Antibody Fv against a bacterial Cupin type-2 domain-containing protein

Target, Cupin type-2 domain-containing protein: MNFEVMHFSKVEENEVVMEGVKNTFIRWLIIGPNFAMRMFRVKPGGYTPYHSHDWEHEVFILKGKVKIRCGDKEETGEKDYFAYIPPNTKHQFINIGEEEAVFLCIIPDKGVKK

Starting binder, heavy and light variable domains, each numbered sequentially from its first residue: VH: QVQLQQSDAELVKPGASVKISCKASGYNFTRNYIHWVKQKPEQGLEWIGYIEADDGETKYNEKFKGKATLTADKSSSTAYMQLNSLTSEDSAVYFCKMSLVHYWGQGTTLTVSS VL: DIVMTQSQKFMSTSLGNRVSVTCKASQNVRISVAWFQQKPGQSPKTLIYSASKRHSGVPDRFTGSGSGTDFTLTINNVQSEDLAEYFCQQDYNWPYTFGGGTKLEIK

Structure prediction before any mutation:
């Protein structure tokens, strides 16, 4: 990956289409050698899949109100909150607000399909 | 209304096994985590472990590995804890707790006596 | 294992007073601390989770504070029904561990 600086809106957004997902959209902002940075947009009442995998997430919330389920716990977050999701832990992000939720999600390269 | 109903008190002999039940009602049992906690008189509380109700994933306090076995039955919304090779040290009140809604069972008293 | 220490085993107070129950973690647990109330002959009840968040139905005279290693449960305007034992618990890392408890008496 080469040096780049660009506005996120120039990156194509795609709907996440899979079982157990609702009104969730993703932009793959950066796919680097060690990390990938993704931006999620979740409409009101939308949610990401309830699942686990062998890589972690580092999350920063840019907008909206999000309920985050992680293992045996859940918490809410909003603008300027961050979250850490350990590997091998069931998790889900749920938009519990009345407006769109937007958050960054950073994963290690092993979480990117080869 | 959420309720966790535990099985009745048990009086057993050393060396026996016992299976304590924890039945959930008034809330969705699936995707929840059932924790088990031991309380001896004047000795406080010890976390035994949990089971995830959907897939049976467990986590044990190392102290209780081999002593306790956690299982769950989705069709009856019931979690179970089996305690093996009982000794007087296992005499205690045992609680189940549903973590995401923070509700506790009423407790099951186990007495191990010759 | 993370050790949770409640240095006061017993506390005595009068109706209407303010009391603070303390809990110290042997290492940084961020805000991953809960507080439970247990009345004689009953199961524990969750009061506070995530250090400062009140569980549904808990009176606002119960407040939690702290982060890192030092945590406090404060009971304002103590009432007769607050006669109980209070436990802290960390849920930051396995195994989850409890403090030894603090028994509140009302004289």
């Amino acid at each position: 990956m080469n040096f780049e600086v660009m506005h996120f809106s120039k990156v194509e957004e795609n709907e996440v289409v899979m079982e157990g997902v609702k009104n969730t959209f993703i932009r793959w902002l950066i796919i680097g050698p060690n990390f990938a940075m993704r931006m999620f947009r979740v409409k009101p009442g939308g949610y990401t899949p309830y699942h686990s995998h062998d890589w972690e997430h580092e999350v920063f919330i840019l907008k909206g109100k999000v309920k985050i389920r992680c293992g045996d716990k859940e918490e809410t977050g909003e603008k300027d909150y961050f979250a850490y999701i350990p590997p091998n832990t069931k998790h889900q992000f749920i938009n519990i607000g009345e407006e769109e939720a937007v958050f960054l999600c950073i994963i290690p390269d092993k979480g990117v399909k080869k | 209304q959420v309720q966790l109903q535990q099985s009745d008190a048990e009086l057993v002999k050393p060396g026996a096994s016992v299976k304590i039940s924890c039945k959930a009602s008034g809330y969705n049992f699936t995707r929840n985590y059932i924790h088990w906690v031991k309380q001896k008189p004047e000795q406080g509380l010890e976390w035994i472990g949990y089971i995830e109700a959907d897939d049976g994933e467990t986590k044990y306090n190392e102290k209780f590995k081999g002593k306790a076995t956690l299982t769950a039955d989705k069709s009856s919304s019931t979690a179970y804890m089996q305690l093996n090779s009982l000794t007087s040290e296992d005499s205690a009140v045992y609680f189940c707790k549903m973590s995401l809604v923070h509700y506790w069972g009423q407790g099951t008293t186990l007495t191990v006596s010759s | 294992d993370i050790v949770m220490t409640q240095s006061q085993k017993f506390m005595s107070t009068s109706l209407g007073n303010r009391v603070s129950v303390t809990c110290k973690a042997s290492q940084n647990v961020r805000i991953s601390v809960a507080w439970f109330q247990q009345k004689p002959g009953q199961s524990p009840k969750t009061l506070i989770y995530s250090a400062s968040k009140r569980h549904s139905g808990v009176p606002d005279r119960f407040t939690g504070s702290g982060s890192g290693t030092d945590f406090t449960l404060t009971i304002n305007n103590v009432q007769s029904e607050d006669l109980a034992e209070y436990f802290c618990q960390q849920d930051y890392n396995w195994p989850y561990t409890f403090g030894g408890g603090t028994k509140l008496e009302i004289k």

Structures and binding outcomes alike are predictions computed from modelled complexes of the target and the binder; nothing here was measured.

1. The first mutation was heavy-chain R31F, in CDR-H1. Carrying it, the binder was predicted to attach to the target far less firmly, so the parent sequence stayed as it was. Heavy-chain R31 had packed against target Y50 and made a hydrogen bond to target R69 through its own backbone, with its positive charge close to that of R69. The model could not place F31 dependably, so its new contacts are unknown. A likely reason for the loss is that a greasy, uncharged ring suits this spot poorly where a charged side chain had been.

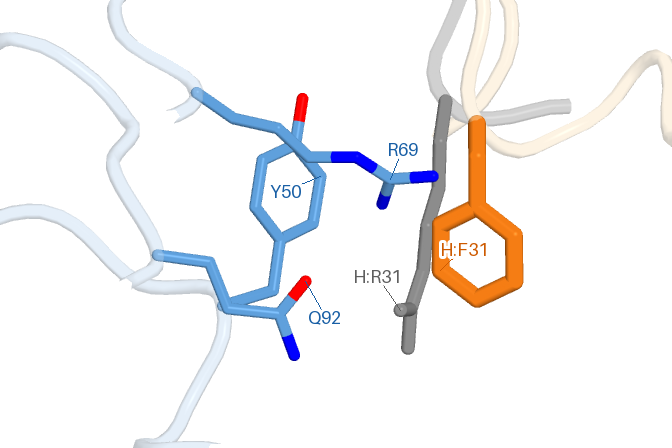
Close-up of heavy-chain R31F near target Y50, R69 and Q92, with the old side chain in gray, the new one in orange and the target's residues in blue. Only one of the repeated predictions is pictured each time, with dashes for its possible hydrogen bonds; the text follows the consensus of the predictions, so the two can differ.

2. Heavy-chain Y50F, in CDR-H2, took away a single hydroxyl group. With this mutation the binder was predicted to be about unchanged in binding relative to the parent sequence, which was kept. Neither heavy-chain Y50 nor its replacement F50 held a lasting contact with the target in the models. The hydroxyl therefore probably did little for binding, and an aromatic ring with or without it seemed acceptable here.

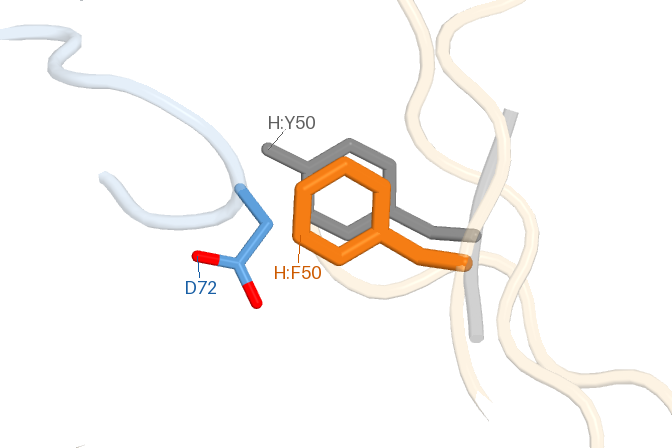
Close-up of heavy-chain Y50F, with target D72 drawn.

3. Two mutations were made together: heavy-chain D54E in CDR-H2 and light-chain R30I in CDR-L1. With both in place, the target was predicted to be engaged much worse than by the parent sequence, and neither was carried forward. Before the change, heavy-chain D54 had only a marginal contact with target K90, and light-chain R30 had an equally slight one with target F82. Neither new side chain could be positioned reliably. Such small starting contacts do not explain so large a loss, and the pair cannot be separated, so the cause stays open.

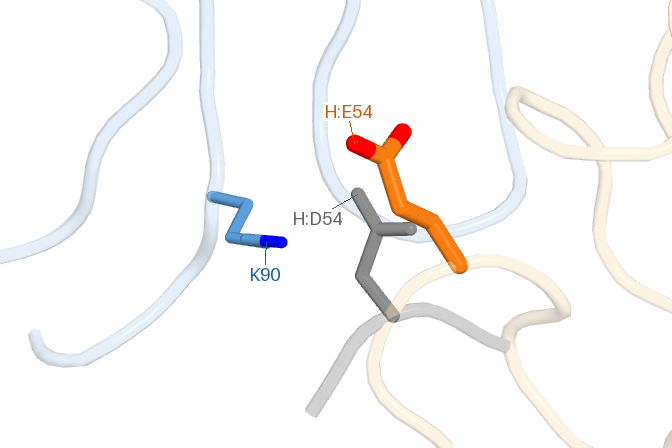
Close-up of heavy-chain D54E, with target K90 drawn.

4. Heavy-chain D55W, also in CDR-H2, replaced a small acid with a large aromatic. Applied to this binder, it was predicted to yield a looser binder of the target, and the parent sequence was retained. Heavy-chain D55 had formed a salt bridge with target K90, a lysine in a loop. Tryptophan has no charge to offer in return, and the model did not settle on a position for it. Losing the negative charge opposite a lysine is the likeliest reason for the drop.

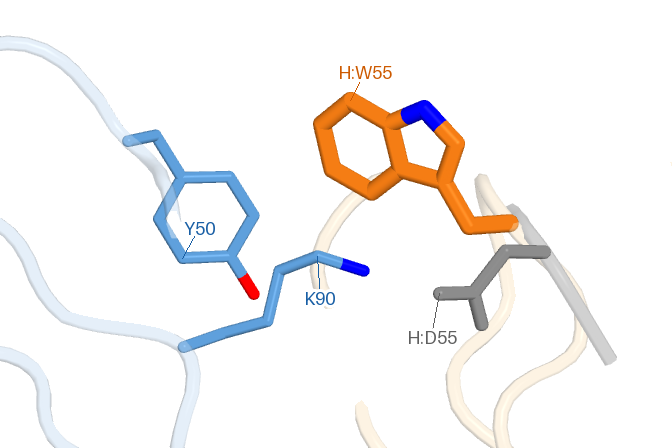
Close-up of heavy-chain D55W, with target Y50 and K90 drawn.

5. Light-chain K53T, in CDR-L2, swapped a long basic side chain for a short polar one. Carrying it, the binder was predicted to attach to the target with about equal firmness, and the parent sequence was kept. Light-chain K53 had paired with target E75 in a salt bridge, while T53 made no lasting contact. Elsewhere in the model, heavy-chain Y50 came to rest against target D72. This salt bridge appears to have been dispensable, though the new contact may have made up for some of its loss.

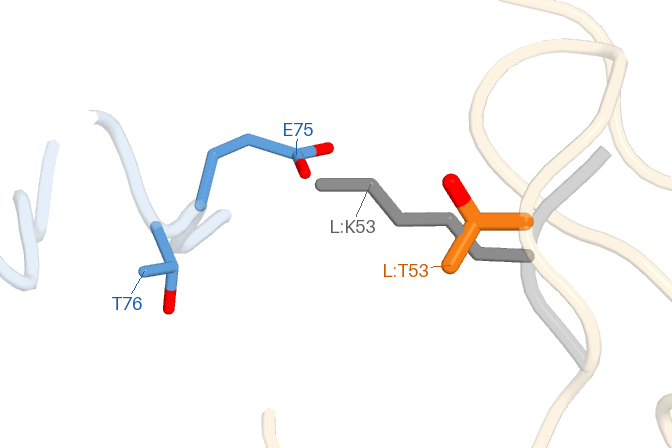
Close-up of light-chain K53T, with target E75 and T76 drawn.

6. Heavy-chain R31K returned to the CDR-H1 position of step 1, this time keeping the positive charge. The binder was predicted to be about unchanged in binding relative to the parent sequence, which stayed in place. K31 lost the packing against target Y50 but kept the backbone hydrogen bond to target R69, and its charge still lay near that of R69. Heavy-chain Y50 gained packing on target D72, and heavy-chain D54 a salt bridge with target K90. Set beside R31F, this suggests that a basic side chain is acceptable at position 31 where a hydrophobic ring is not.

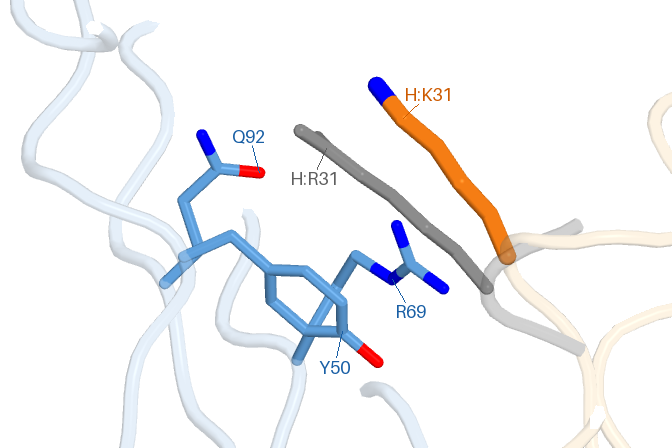
Close-up of heavy-chain R31K, with target Y50, R69 and Q92 drawn.

7. Heavy-chain Y33H in CDR-H1 and heavy-chain S99K in CDR-H3 were introduced together. With both in place, the target was predicted to be engaged worse than by the parent sequence, and neither was kept. Heavy-chain Y33 had lain against target G71 and D72. Heavy-chain S99 had packed on D72 as well, its side chain hydrogen bonding to the backbone of that residue. Neither H33 nor K99 could be placed with confidence. One possible reason is the loss of the tyrosine's broad aromatic surface, but a bulky lysine at position 99 could equally be to blame.

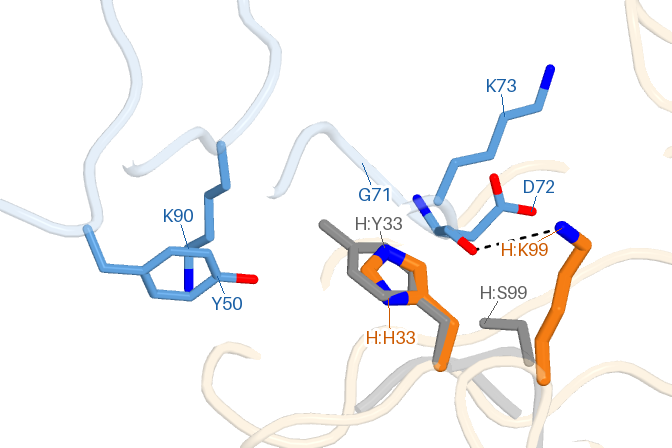
Close-up of heavy-chain Y33H and S99K, with target Y50, G71, D72, K73 and K90 drawn.

8. Heavy-chain E52Q in CDR-H2 was combined with heavy-chain S99A in CDR-H3. Applied together, they were predicted to yield a tighter binder of the target, and the double mutant became the new parent sequence. Heavy-chain E52 had packed on target K90 and formed a salt bridge with it; Q52 instead hydrogen bonded to target Y50. A99 gave up the serine's hydrogen bond to the backbone of target D72 but still packed on that residue. On paper more was lost than gained, so the contacts do not explain the improvement, and neither mutation can be credited alone.

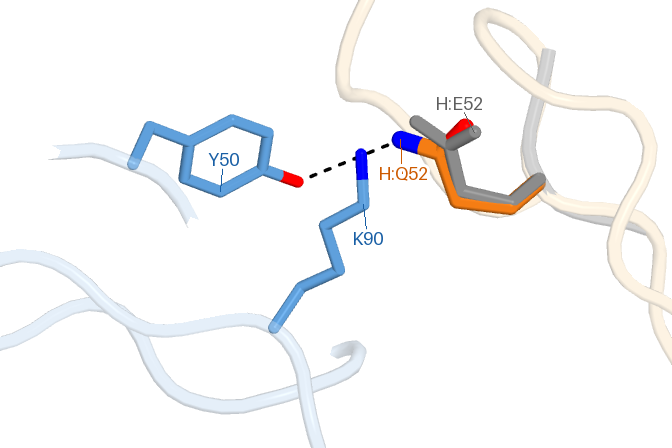
Close-up of heavy-chain E52Q, with target Y50 and K90 drawn.

9. Light-chain Y96R, in CDR-L3, traded an aromatic for a basic side chain. Carrying it, the binder was predicted to attach to the target with about equal firmness, and the parent sequence was kept. Light-chain Y96 had packed on target D72 and hydrogen bonded to it, whereas R96 formed a salt bridge with the same residue. Light-chain S32 also gained a hydrogen bond to target K73, and light-chain W94 packed on D72. An acidic partner can accept either kind of side chain, which probably explains the even result.

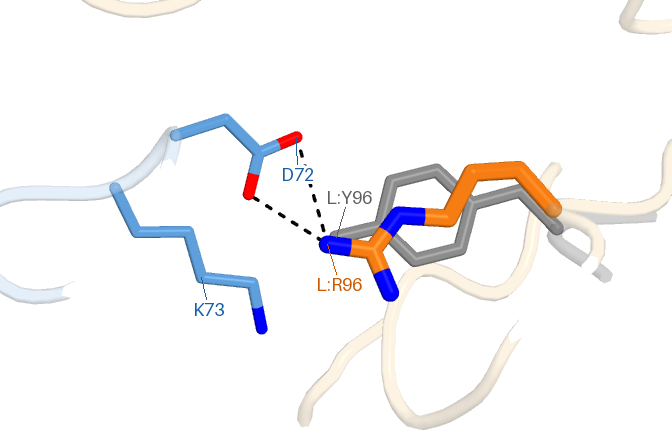
Close-up of light-chain Y96R, with target D72 and K73 drawn.

10. Heavy-chain N32D added a negative charge in CDR-H1. The binder was predicted to be improved in binding relative to the parent sequence, and the mutation was carried forward. Neither N32 nor D32 had a lasting contact with the target, so any effect must be indirect. In the new model, heavy-chain Q52 both packed on and hydrogen bonded to target K90, heavy-chain E57 formed a salt bridge with K90, and the charge of heavy-chain R31 no longer sat close to target R69. These shifts fit the gain, but the contacts do not show how D32 would cause them.

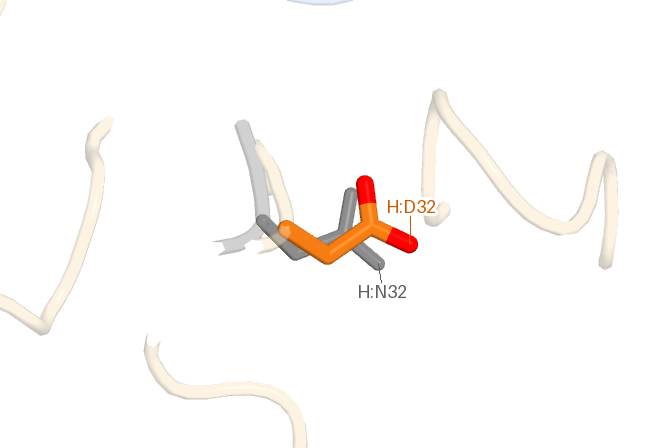
Close-up of heavy-chain N32D, where no target residue is close enough to be drawn.

11. Heavy-chain L100W enlarged a hydrophobic side chain in CDR-H3. With it in place, the target was predicted to be engaged better than by the parent sequence, and the mutation was kept. Heavy-chain L100 had packed on target R69, D72, K73 and E74. W100 covered the same four residues, and its side chain added a hydrogen bond to the backbone of target G71. The larger aromatic surface together with the extra polar contact is a reasonable explanation for the gain.

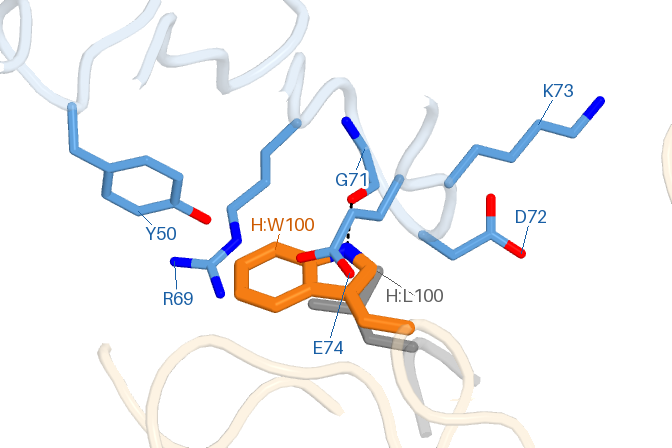
Close-up of heavy-chain L100W, with target Y50, R69, G71, D72, K73 and E74 drawn.

12. Heavy-chain Q52D in CDR-H2 was paired with light-chain Y96R in CDR-L3. Together they were predicted to yield a looser binder of the target, and the parent sequence remained. D52 formed a salt bridge with target K90 but lost the glutamine's hydrogen bond to target Y50. R96 again paired with target D72, now with its charge close to that of target K73. Heavy-chain D54 gained a salt bridge with K90 while heavy-chain E57 lost its own. Since Y96R had made little difference in step 9, Q52D is the likelier culprit, but that test used an earlier parent sequence.

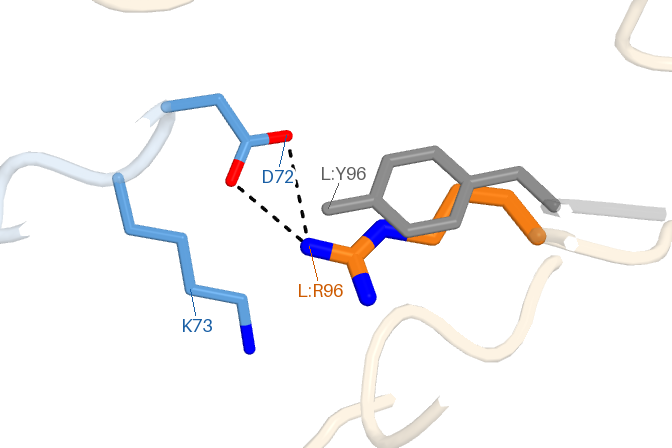
Close-up of light-chain Y96R in the double mutant, with target D72 and K73 drawn.

13. Heavy-chain Q52N kept the amide group at this CDR-H2 position but shortened the side chain. Carrying it, the binder was predicted to attach to the target less firmly, and the parent sequence was retained. N52 still hydrogen bonded to target K90 but lost both the hydrogen bond to target Y50 and the packing on K90. The salt bridge between heavy-chain E57 and K90 disappeared too, although heavy-chain R31 gained a backbone hydrogen bond to target Y50 and heavy-chain Y50 packed on target D72. The shorter side chain was probably unable to serve both partners.

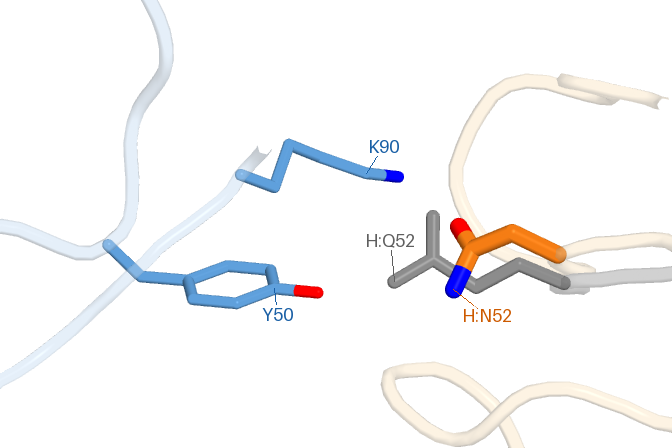
Close-up of heavy-chain Q52N, with target Y50 and K90 drawn.

14. Heavy-chain Y33R in CDR-H1 and light-chain D91N in CDR-L3 were tried together. The binder was predicted to be impaired in binding relative to the parent sequence, which was kept. Heavy-chain Y33 had packed on target G71 and D72, and light-chain D91 had held target K73 by a salt bridge, packing and a backbone hydrogen bond. In the new model the antibody sat elsewhere on the target: R33 met S9 and E12, with R27 close by, and N91 contacted E12. Losing both anchors may have loosened the original placement, but the two effects cannot be separated.

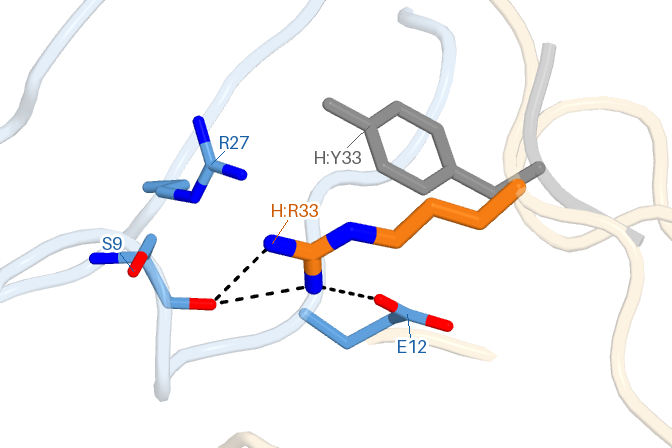
Close-up of heavy-chain Y33R, the old binder laid onto the new pose, with target S9, E12 and R27 drawn.

15. Heavy-chain R31N put a shorter, uncharged polar side chain at the CDR-H1 position seen in steps 1 and 6. With it in place, the target was predicted to be engaged worse than by the parent sequence, and the mutation was dropped. N31 still packed on target Y50, as R31 had. Heavy-chain D54 gained a salt bridge with target K90 while heavy-chain E57 lost one. The direct contact hardly changed, so the missing positive charge is the plainest explanation, in keeping with lysine having been tolerated earlier.

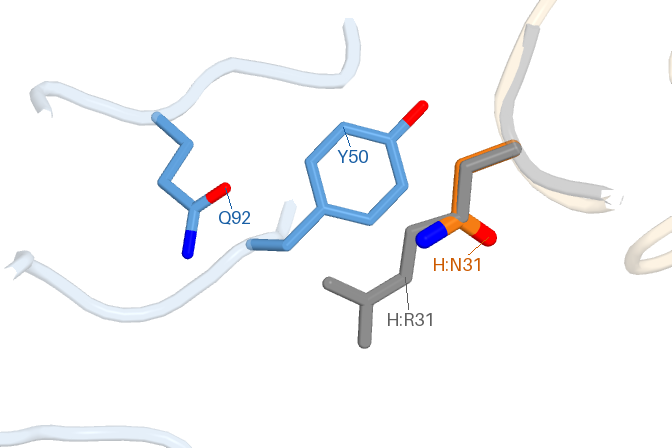
Close-up of heavy-chain R31N, with target Y50 and Q92 drawn.

The best design overall was the parent sequence left after step 11, carrying heavy-chain N32D, E52Q, S99A and L100W. It was predicted to bind far better than the starting binder.

Best design, heavy and light variable domains: VH: QVQLQQSDAELVKPGASVKISCKASGYNFTRDYIHWVKQKPEQGLEWIGYIQADDGETKYNEKFKGKATLTADKSSSTAYMQLNSLTSEDSAVYFCKMAWVHYWGQGTTLTVSS VL: DIVMTQSQKFMSTSLGNRVSVTCKASQNVRISVAWFQQKPGQSPKTLIYSASKRHSGVPDRFTGSGSGTDFTLTINNVQSEDLAEYFCQQDYNWPYTFGGGTKLEIK

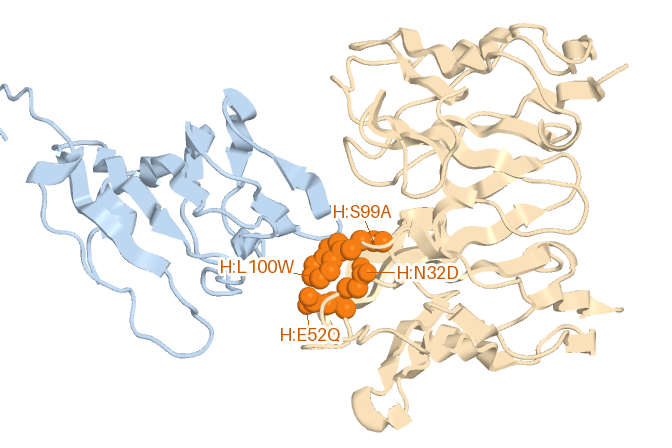
The whole final complex, with the target in pale blue, the binder in pale orange and the side chains that differ from the start as orange spheres.

What this target wants from a binder

The predictions favored a binder that matches a patch of mixed charge. Target K90 and K73 call for acids: heavy-chain D55 and E57 paired with K90 in the final model, and light-chain D91 with K73. Replacing D55 with tryptophan was costly; D91 was only changed alongside Y33, so its own weight is less certain.

Around target G71 and D72, broad aromatic side chains looked best. Tryptophan at heavy-chain position 100 has the clearest support, having been tested alone. Tyrosine at heavy-chain position 33 is a sensible choice, though both replacements came with a second mutation. At heavy-chain position 99, a small alanine sat within an improved pair and a lysine within a worse one, which hints that bulk is best avoided there.

Heavy-chain position 52 favored glutamine, long enough to reach both target Y50 and K90. Asparagine was worse, and aspartate was worse in a pair, even with a salt bridge to K90. Heavy-chain position 31 favored a basic side chain, with phenylalanine much worse and asparagine worse. Aspartate at heavy-chain position 32 helped without touching the target, for reasons the contacts leave open.

Some positions were forgiving. Light-chain position 96 accepted tyrosine or arginine opposite D72, light-chain position 53 accepted lysine or threonine near target E75, and heavy-chain position 50 accepted tyrosine or phenylalanine. Heavy-chain H35, which contacts D72, and light-chain S50, which hydrogen bonds to E75, were never varied, so their importance is untested.

The main things to avoid, on these predictions, are removing the acid that faces K90, putting a hydrophobic ring at heavy-chain position 31, and assuming that an added salt bridge will improve binding.